# Fitting a minibinder to a phosphopantetheine-binding protein

Exposed nonpolar side chains favor burial, while carboxylates resist losing their water unless they find polar partners. A binder must satisfy both at this site on a phosphopantetheine-binding protein from Paenibacillaceae.

Target sequence: MTIHDKISEIVAMVFRIDPENVKKMSGDELLSTIGMDSINCMEIVVNIEEEFSVTFNDEELLLDNLNTLNKLAQIVEQKTSEHTMS

Starting minibinder, 68 residues: PEEEVIRRIEELAREIADLDQETAREKAVRFFRELEEEYGFEELFRRNPEVAAAMKRVFRIIRRKRRQ

All structures and binding outcomes here are computed rather than measured. Each variant is made from the incumbent, the best design so far, and its mutations carry forward only if it improves on that design.

## V29Y/R46D

Binder Val29, in helix 2, rests on target Ile39, and the binder's loop residue Arg46 on target Leu62. Is V29Y/R46D better, worse or the same as the starting design?

Better, by prediction, and it becomes the incumbent. Tyr29 covers target Ile39, Asn40 and Glu43, hydrogen-bonding to the last, while Asp46 still meets Leu62. The ring's reach plausibly helps, though either mutation could be responsible.

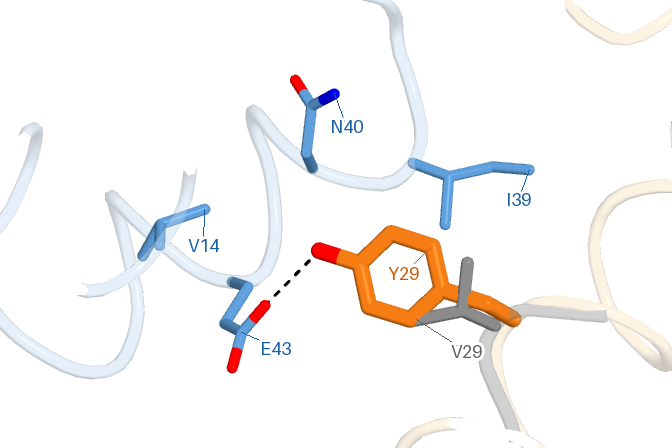
V29Y, with the old side chain gray, the new one orange, and target Val14, Ile39, Asn40 and Glu43 blue. In every panel, a dashed line is a polar contact in that particular model; a bond that most other predictions lack is treated as absent in the text.

## Y29K/K56H

Binder Tyr29 spans target Ile39, Asn40 and Glu43. Lys56, in binder helix 3, touches target Met42 and Val46, pairs with Glu49 and hydrogen-bonds to the Phe56 backbone. Does Y29K/K56H compromise binding?

Yes, predicted binding suffers. Lys29 makes only a salt bridge to target Glu43, and His56 hydrogen-bonds to Glu49 and touches Leu61. Reduced nonpolar coverage may be the cost.

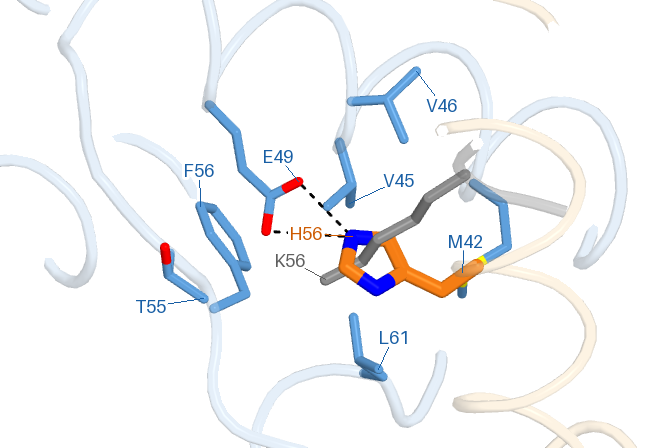
K56H beside target Met42, Val46, Glu49, Phe56 and Leu61.

## E36I/D46H

Glu36, in binder helix 2, grazes target Ile39, and binder Asp46 lies against target Leu62. Is E36I/D46H neutral?

Yes, it is computed to be about neutral, so the incumbent stays. Ile36 settles onto Ile39 and His46 keeps Leu62, but binder Arg33 loses its salt bridge to target Asp37. Gains and losses may cancel.

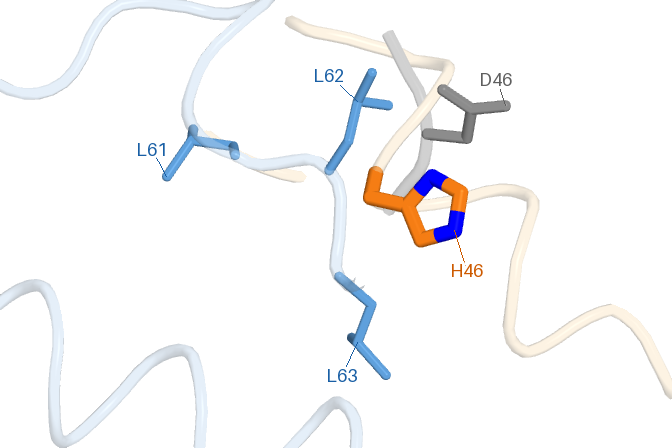
D46H beside target Leu61, Leu62 and Leu63.

## F59I/R66E

In binder helix 3, Phe59 sits on target Met42, Glu43 and Val46, and Arg66 on target Met13. How does F59I/R66E compare with the incumbent?

It is predicted to be worse. Ile59 keeps the same partners, while Glu66 has no lasting contact. A smaller side chain may fill the patch less well, or leaving Met13 may matter.

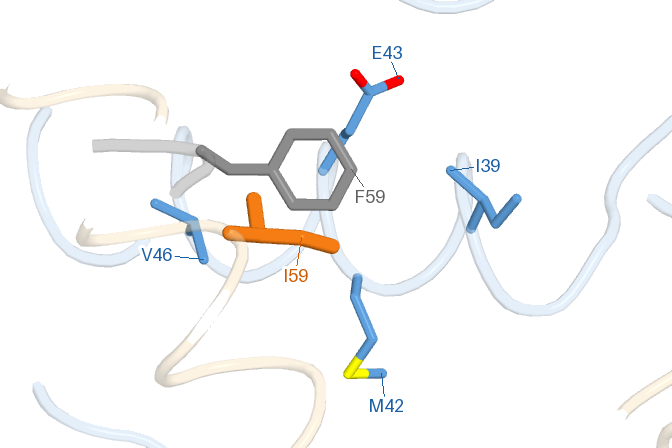
F59I beside target Ile39, Met42, Glu43 and Val46.

## A52V

Ala52, in binder helix 3, only brushes target Met42 and Leu61. Does A52V weaken binding?

No, it strengthens modelled binding and is carried forward. Val52 presses against Met42, and the binder's loop gains contacts with target Ser38 and Leu63. This lone mutation earns the credit, probably because its two extra methyl groups fill space beside the methionine.

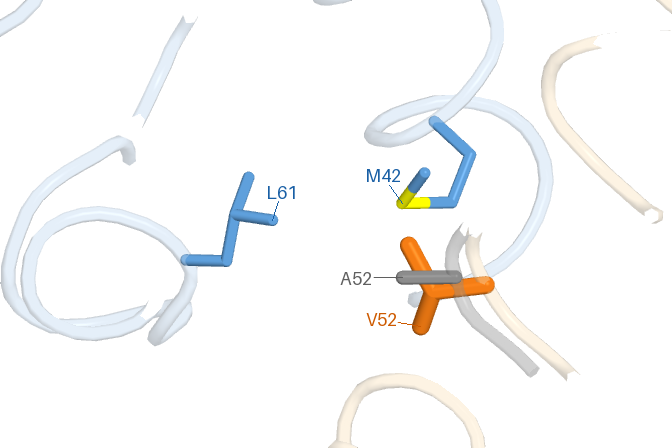
A52V beside target Met42 and Leu61.

## F32L/R63L

Phe32, in binder helix 2, leans on target Ile39. Binder Arg63, in helix 3, hydrogen-bonds to target Asn47, touches Glu50 and pairs with Glu51. Is F32L/R63L a neutral change?

No, it is predicted to be detrimental. Leu32 still meets Ile39, and Leu63 lies on Asn47 and Glu50 without either polar bond. Those missing bonds are a likely cause, though Leu32 may contribute.

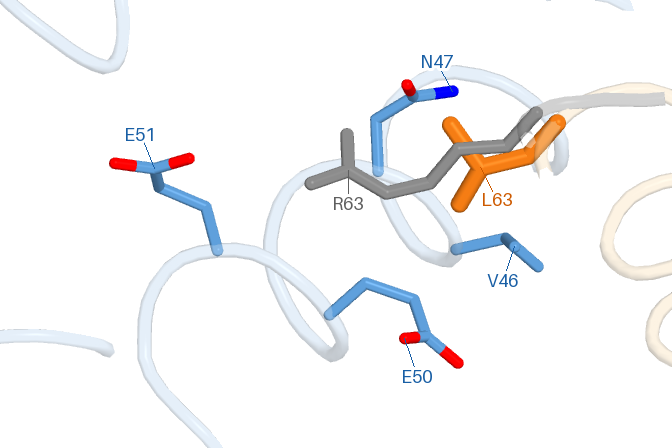
R63L beside target Val46, Asn47, Glu50 and Glu51.

## Y29E/D46R

Binder Tyr29 covers target Ile39, Asn40 and Glu43, whereas binder Asp46 now lacks a stable partner. Is Y29E/D46R better, worse or the same?

Worse, in the prediction. Glu29 pairs with target Arg16 but abandons Ile39 and Asn40 and sits near the like-charged Glu43, while Arg46 finds no steady partner. Repulsion and lost packing may outweigh the new salt bridge.

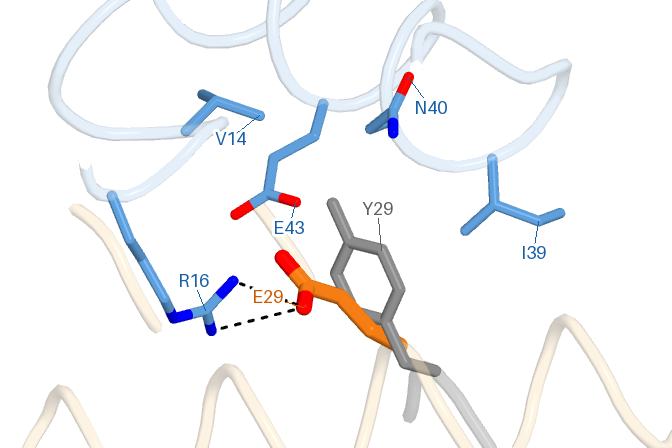
Y29E beside target Arg16, Ile39, Asn40 and Glu43.

## E36R/E43D

Binder Glu36 skims target Ser38 and Ile39, and the binder's own Glu43, in the loop, touches target Leu63. Does E36R/E43D compromise binding?

It doesn't: predicted binding improves, and both mutations join the incumbent. Arg36 pairs with target Asp37 in place of binder Arg33, hydrogen-bonds to Ser38 and rests on Ile39. Asp43 contacts target Leu62 and Leu63, hydrogen-bonding to the latter's backbone. Better charge matching, a closer loop fit or both could explain the gain.

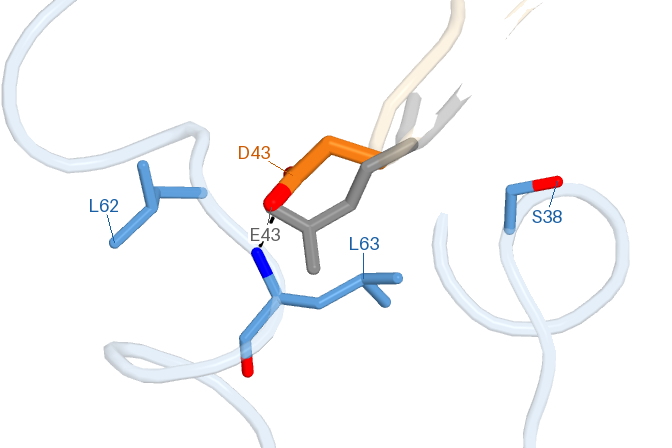
E43D beside target Ser38, Leu62 and Leu63.

## N48S

Asn48, in the binder's loop, makes no sustained target contact. Is N48S neutral?

No, computed binding is far worse. Ser48 also stays clear, yet binder Arg36 and Asp43 lose their hydrogen bonds to target Ser38 and Leu63. Asn48 may help shape the loop.

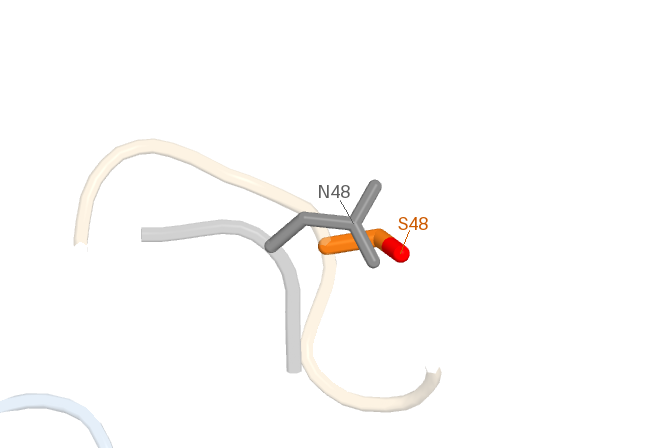
N48S, with no target residue near enough to draw.

## E42D

Binder Glu42, also in the loop, has no regular partner on the target. Where does E42D stand against the incumbent?

Far below it, by prediction. Asp42 gains no partner, but binder Asp43 lets go of target Leu62 and Leu63 as binder Phe45 moves onto them. Removing one methylene appears to rearrange the loop.

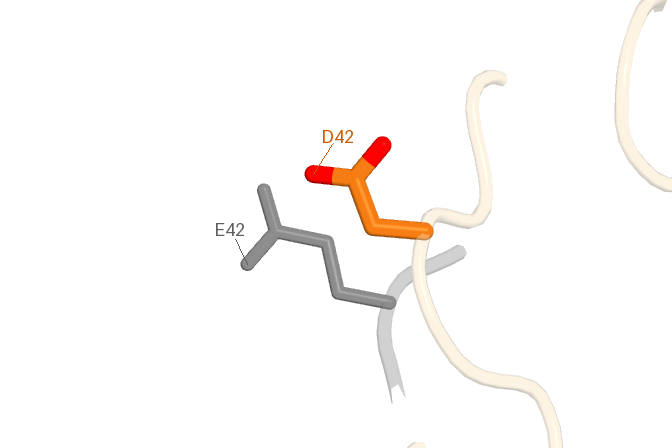
E42D, with no target residue close enough to show.

## P49R

Pro49, at the start of binder helix 3, lies against target Asp58. Does P49R hurt binding?

Yes, modelled binding falls sharply. Arg49 adds a salt bridge to Asp58, but binder Asp43 stops packing against target Leu62 and Leu63. Proline's rigidity may be worth more here than an ion pair.

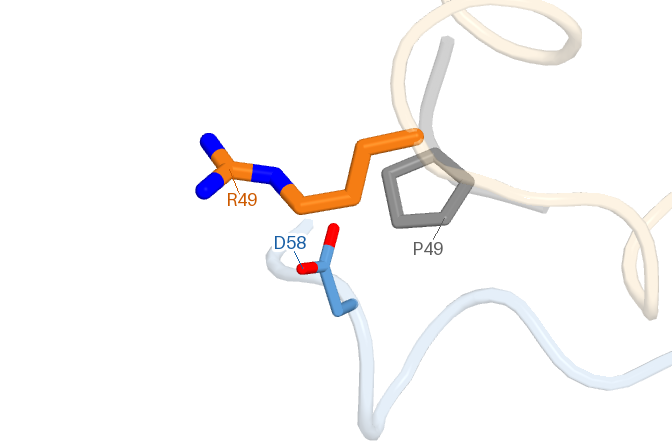
P49R beside target Asp58.

## E42D/R67Q

Binder Glu42 has no firm target contact, and Arg67, in binder helix 3, just reaches target Glu50. Is E42D/R67Q neutral?

No, it is expected to weaken binding. Neither new residue holds the target, and binder Asp43 loses packing against target Leu63. This fits a loop disturbed by E42D, though Gln67's part is unclear.

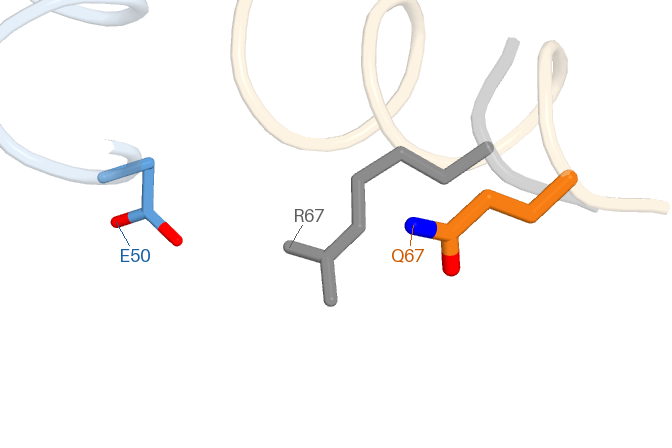
R67Q beside target Glu50.

## F32L/E42D

Binder Phe32 contacts target Ile39, while binder Glu42 lacks a lasting partner. Is F32L/E42D better, worse or the same?

Much worse, as modelled. Leu32 retains Ile39 and Asp42 grazes target Ser38, while binder Asp43 again loses packing against target Leu63. E42D alone is similarly damaging, so Leu32's share is unknown.

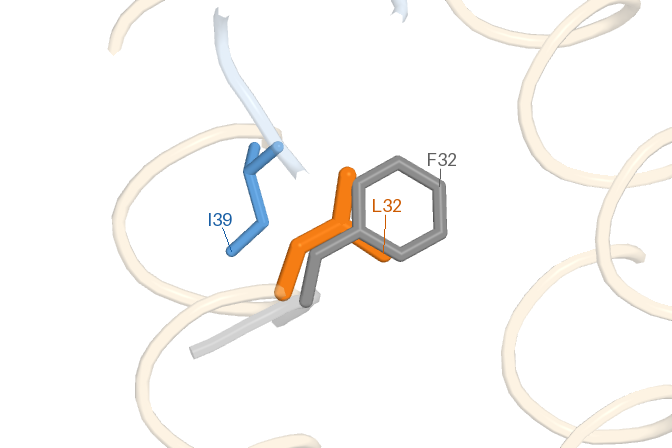
F32L beside target Ile39.

## R36K

Binder Arg36 engages target Asp37, Ser38 and Ile39. Does R36K compromise binding?

Yes, the predicted loss is large. Lys36 keeps only the hydrogen bond to Ser38. Positive charge seems insufficient, and arginine's longer reach and broad guanidinium group probably let it serve these neighbors together.

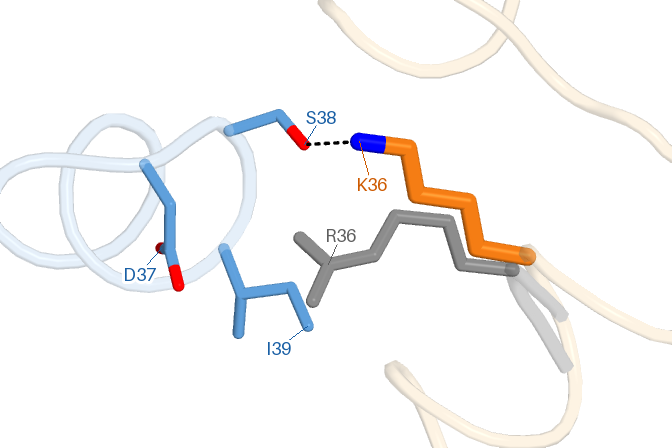
R36K beside target Asp37, Ser38 and Ile39.

## D43T/R60Q

Binder Asp43 holds target Leu62 and Leu63. Arg60, in binder helix 3, lies on target Val46 and bridges Glu49 and Glu50. Is D43T/R60Q neutral?

No, it is computed to be strongly detrimental. Thr43 merely brushes target Ser38, and Gln60 keeps only Val46. Losing the loop's hold and the salt bridges could both contribute.

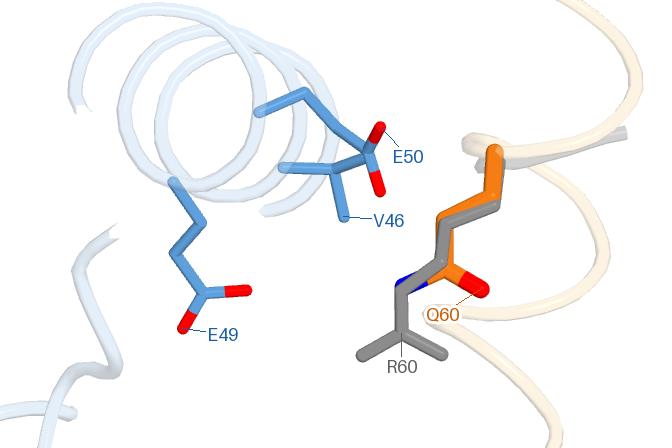
R60Q beside target Val46, Glu49 and Glu50.

## R60K/R63Q

Binder Arg60 pairs with target Glu49 and Glu50, and binder Arg63 bonds to target Asn47 and Glu51. How does R60K/R63Q fare against the incumbent?

Its predicted binding is worse. Lys60 touches only target Val46 despite its charge, and Gln63 hardly reaches Asn47 and Glu50. Leaving the glutamates unpaired is the likely penalty.

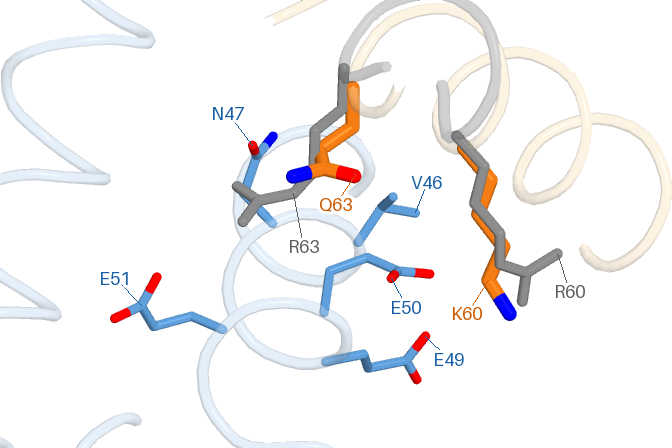
R60K/R63Q beside target Val46, Asn47, Glu49, Glu50 and Glu51.

## D43F/L44Y

Binder Asp43 bonds to the backbone of target Leu63, and its loop neighbor Leu44 nestles among target Ser38, Cys41, Met42 and Leu61 through Leu63. Does D43F/L44Y impair binding?

Yes, modelled binding weakens. Phe43 only skims target Ile39, and Tyr44 retains just Ser38, Met42 and Leu61. The rings may be too bulky for this fit.

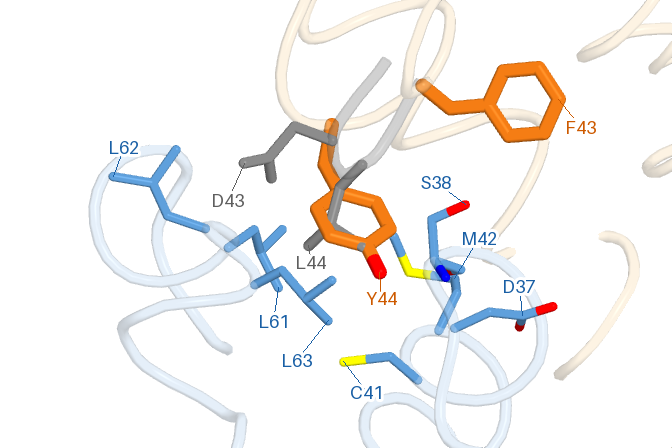
D43F/L44Y beside target Ser38, Cys41, Met42, Leu61, Leu62 and Leu63.

## K56R/R63E

Binder Lys56 lies across target Met42 and Val46 and pairs with Glu49, while binder Arg63 bonds to target Asn47 and Glu51. Is K56R/R63E neutral?

No, predicted binding is far worse. Arg56 keeps the salt bridge and bonds to target Phe56's backbone but leaves Met42. Glu63 loses both polar bonds and approaches target Glu50. Repulsion is a plausible cause, although neither mutation is isolated.

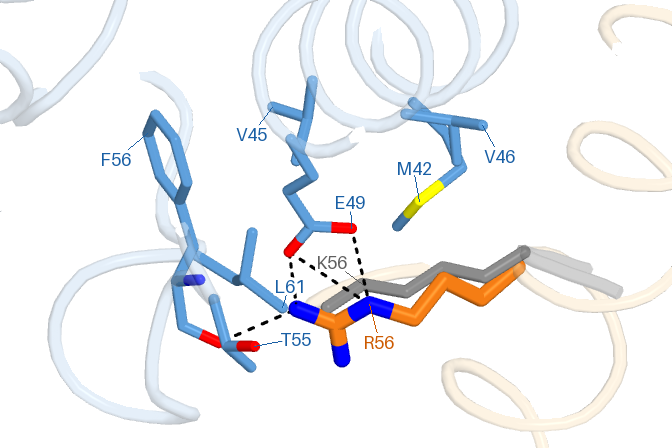
K56R beside target Met42, Val46, Glu49 and Phe56.

## The final design and what this target wants

The overall best design carries V29Y/E36R/E43D/R46D/A52V. It is predicted to bind far better than the start, with a confidently modelled interface.

Final sequence: PEEEVIRRIEELAREIADLDQETAREKAYRFFRELREEYGFEDLFDRNPEVVAAMKRVFRIIRRKRRQ

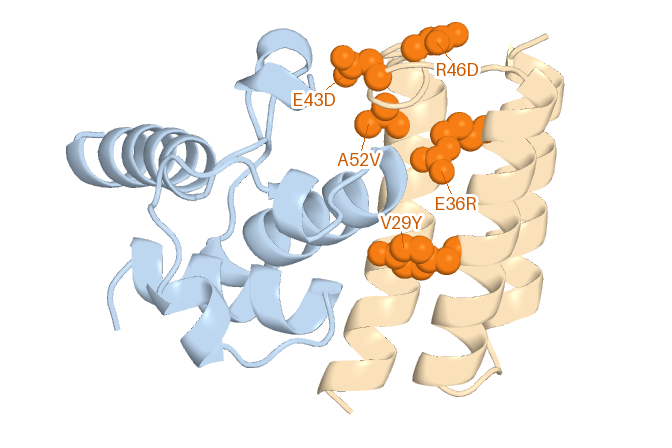
The final complex, with the target pale blue, the binder pale orange and the side chains that differ from the start as orange spheres.

The predictions favor nonpolar cover for target Ile39, Met42 and Val46. Binder Tyr29 and Phe32 lie on Ile39, with the tyrosine also bonding to target Glu43. Binder Leu44, Val52, Met55 and Phe59 gather around Met42, with Phe59 extending to Val46.

Around this patch, they favor long basic side chains facing the target's acids: binder Arg36 for Asp37, Lys56 for Glu49, Arg60 for Glu49 and Glu50, and Arg63 for Glu51. Lysine does not reproduce arginine's salt bridges at 36 or 60.

In and beside the binder's loop, they favor Asp43 against the backbone of target Leu63, along with Glu42, Asn48 and Pro49, which may preserve the loop's shape. They argue against acids at binder positions 29 and 63, a pair of aromatic rings at 43 and 44, and assuming that a residue without target contacts is free to change.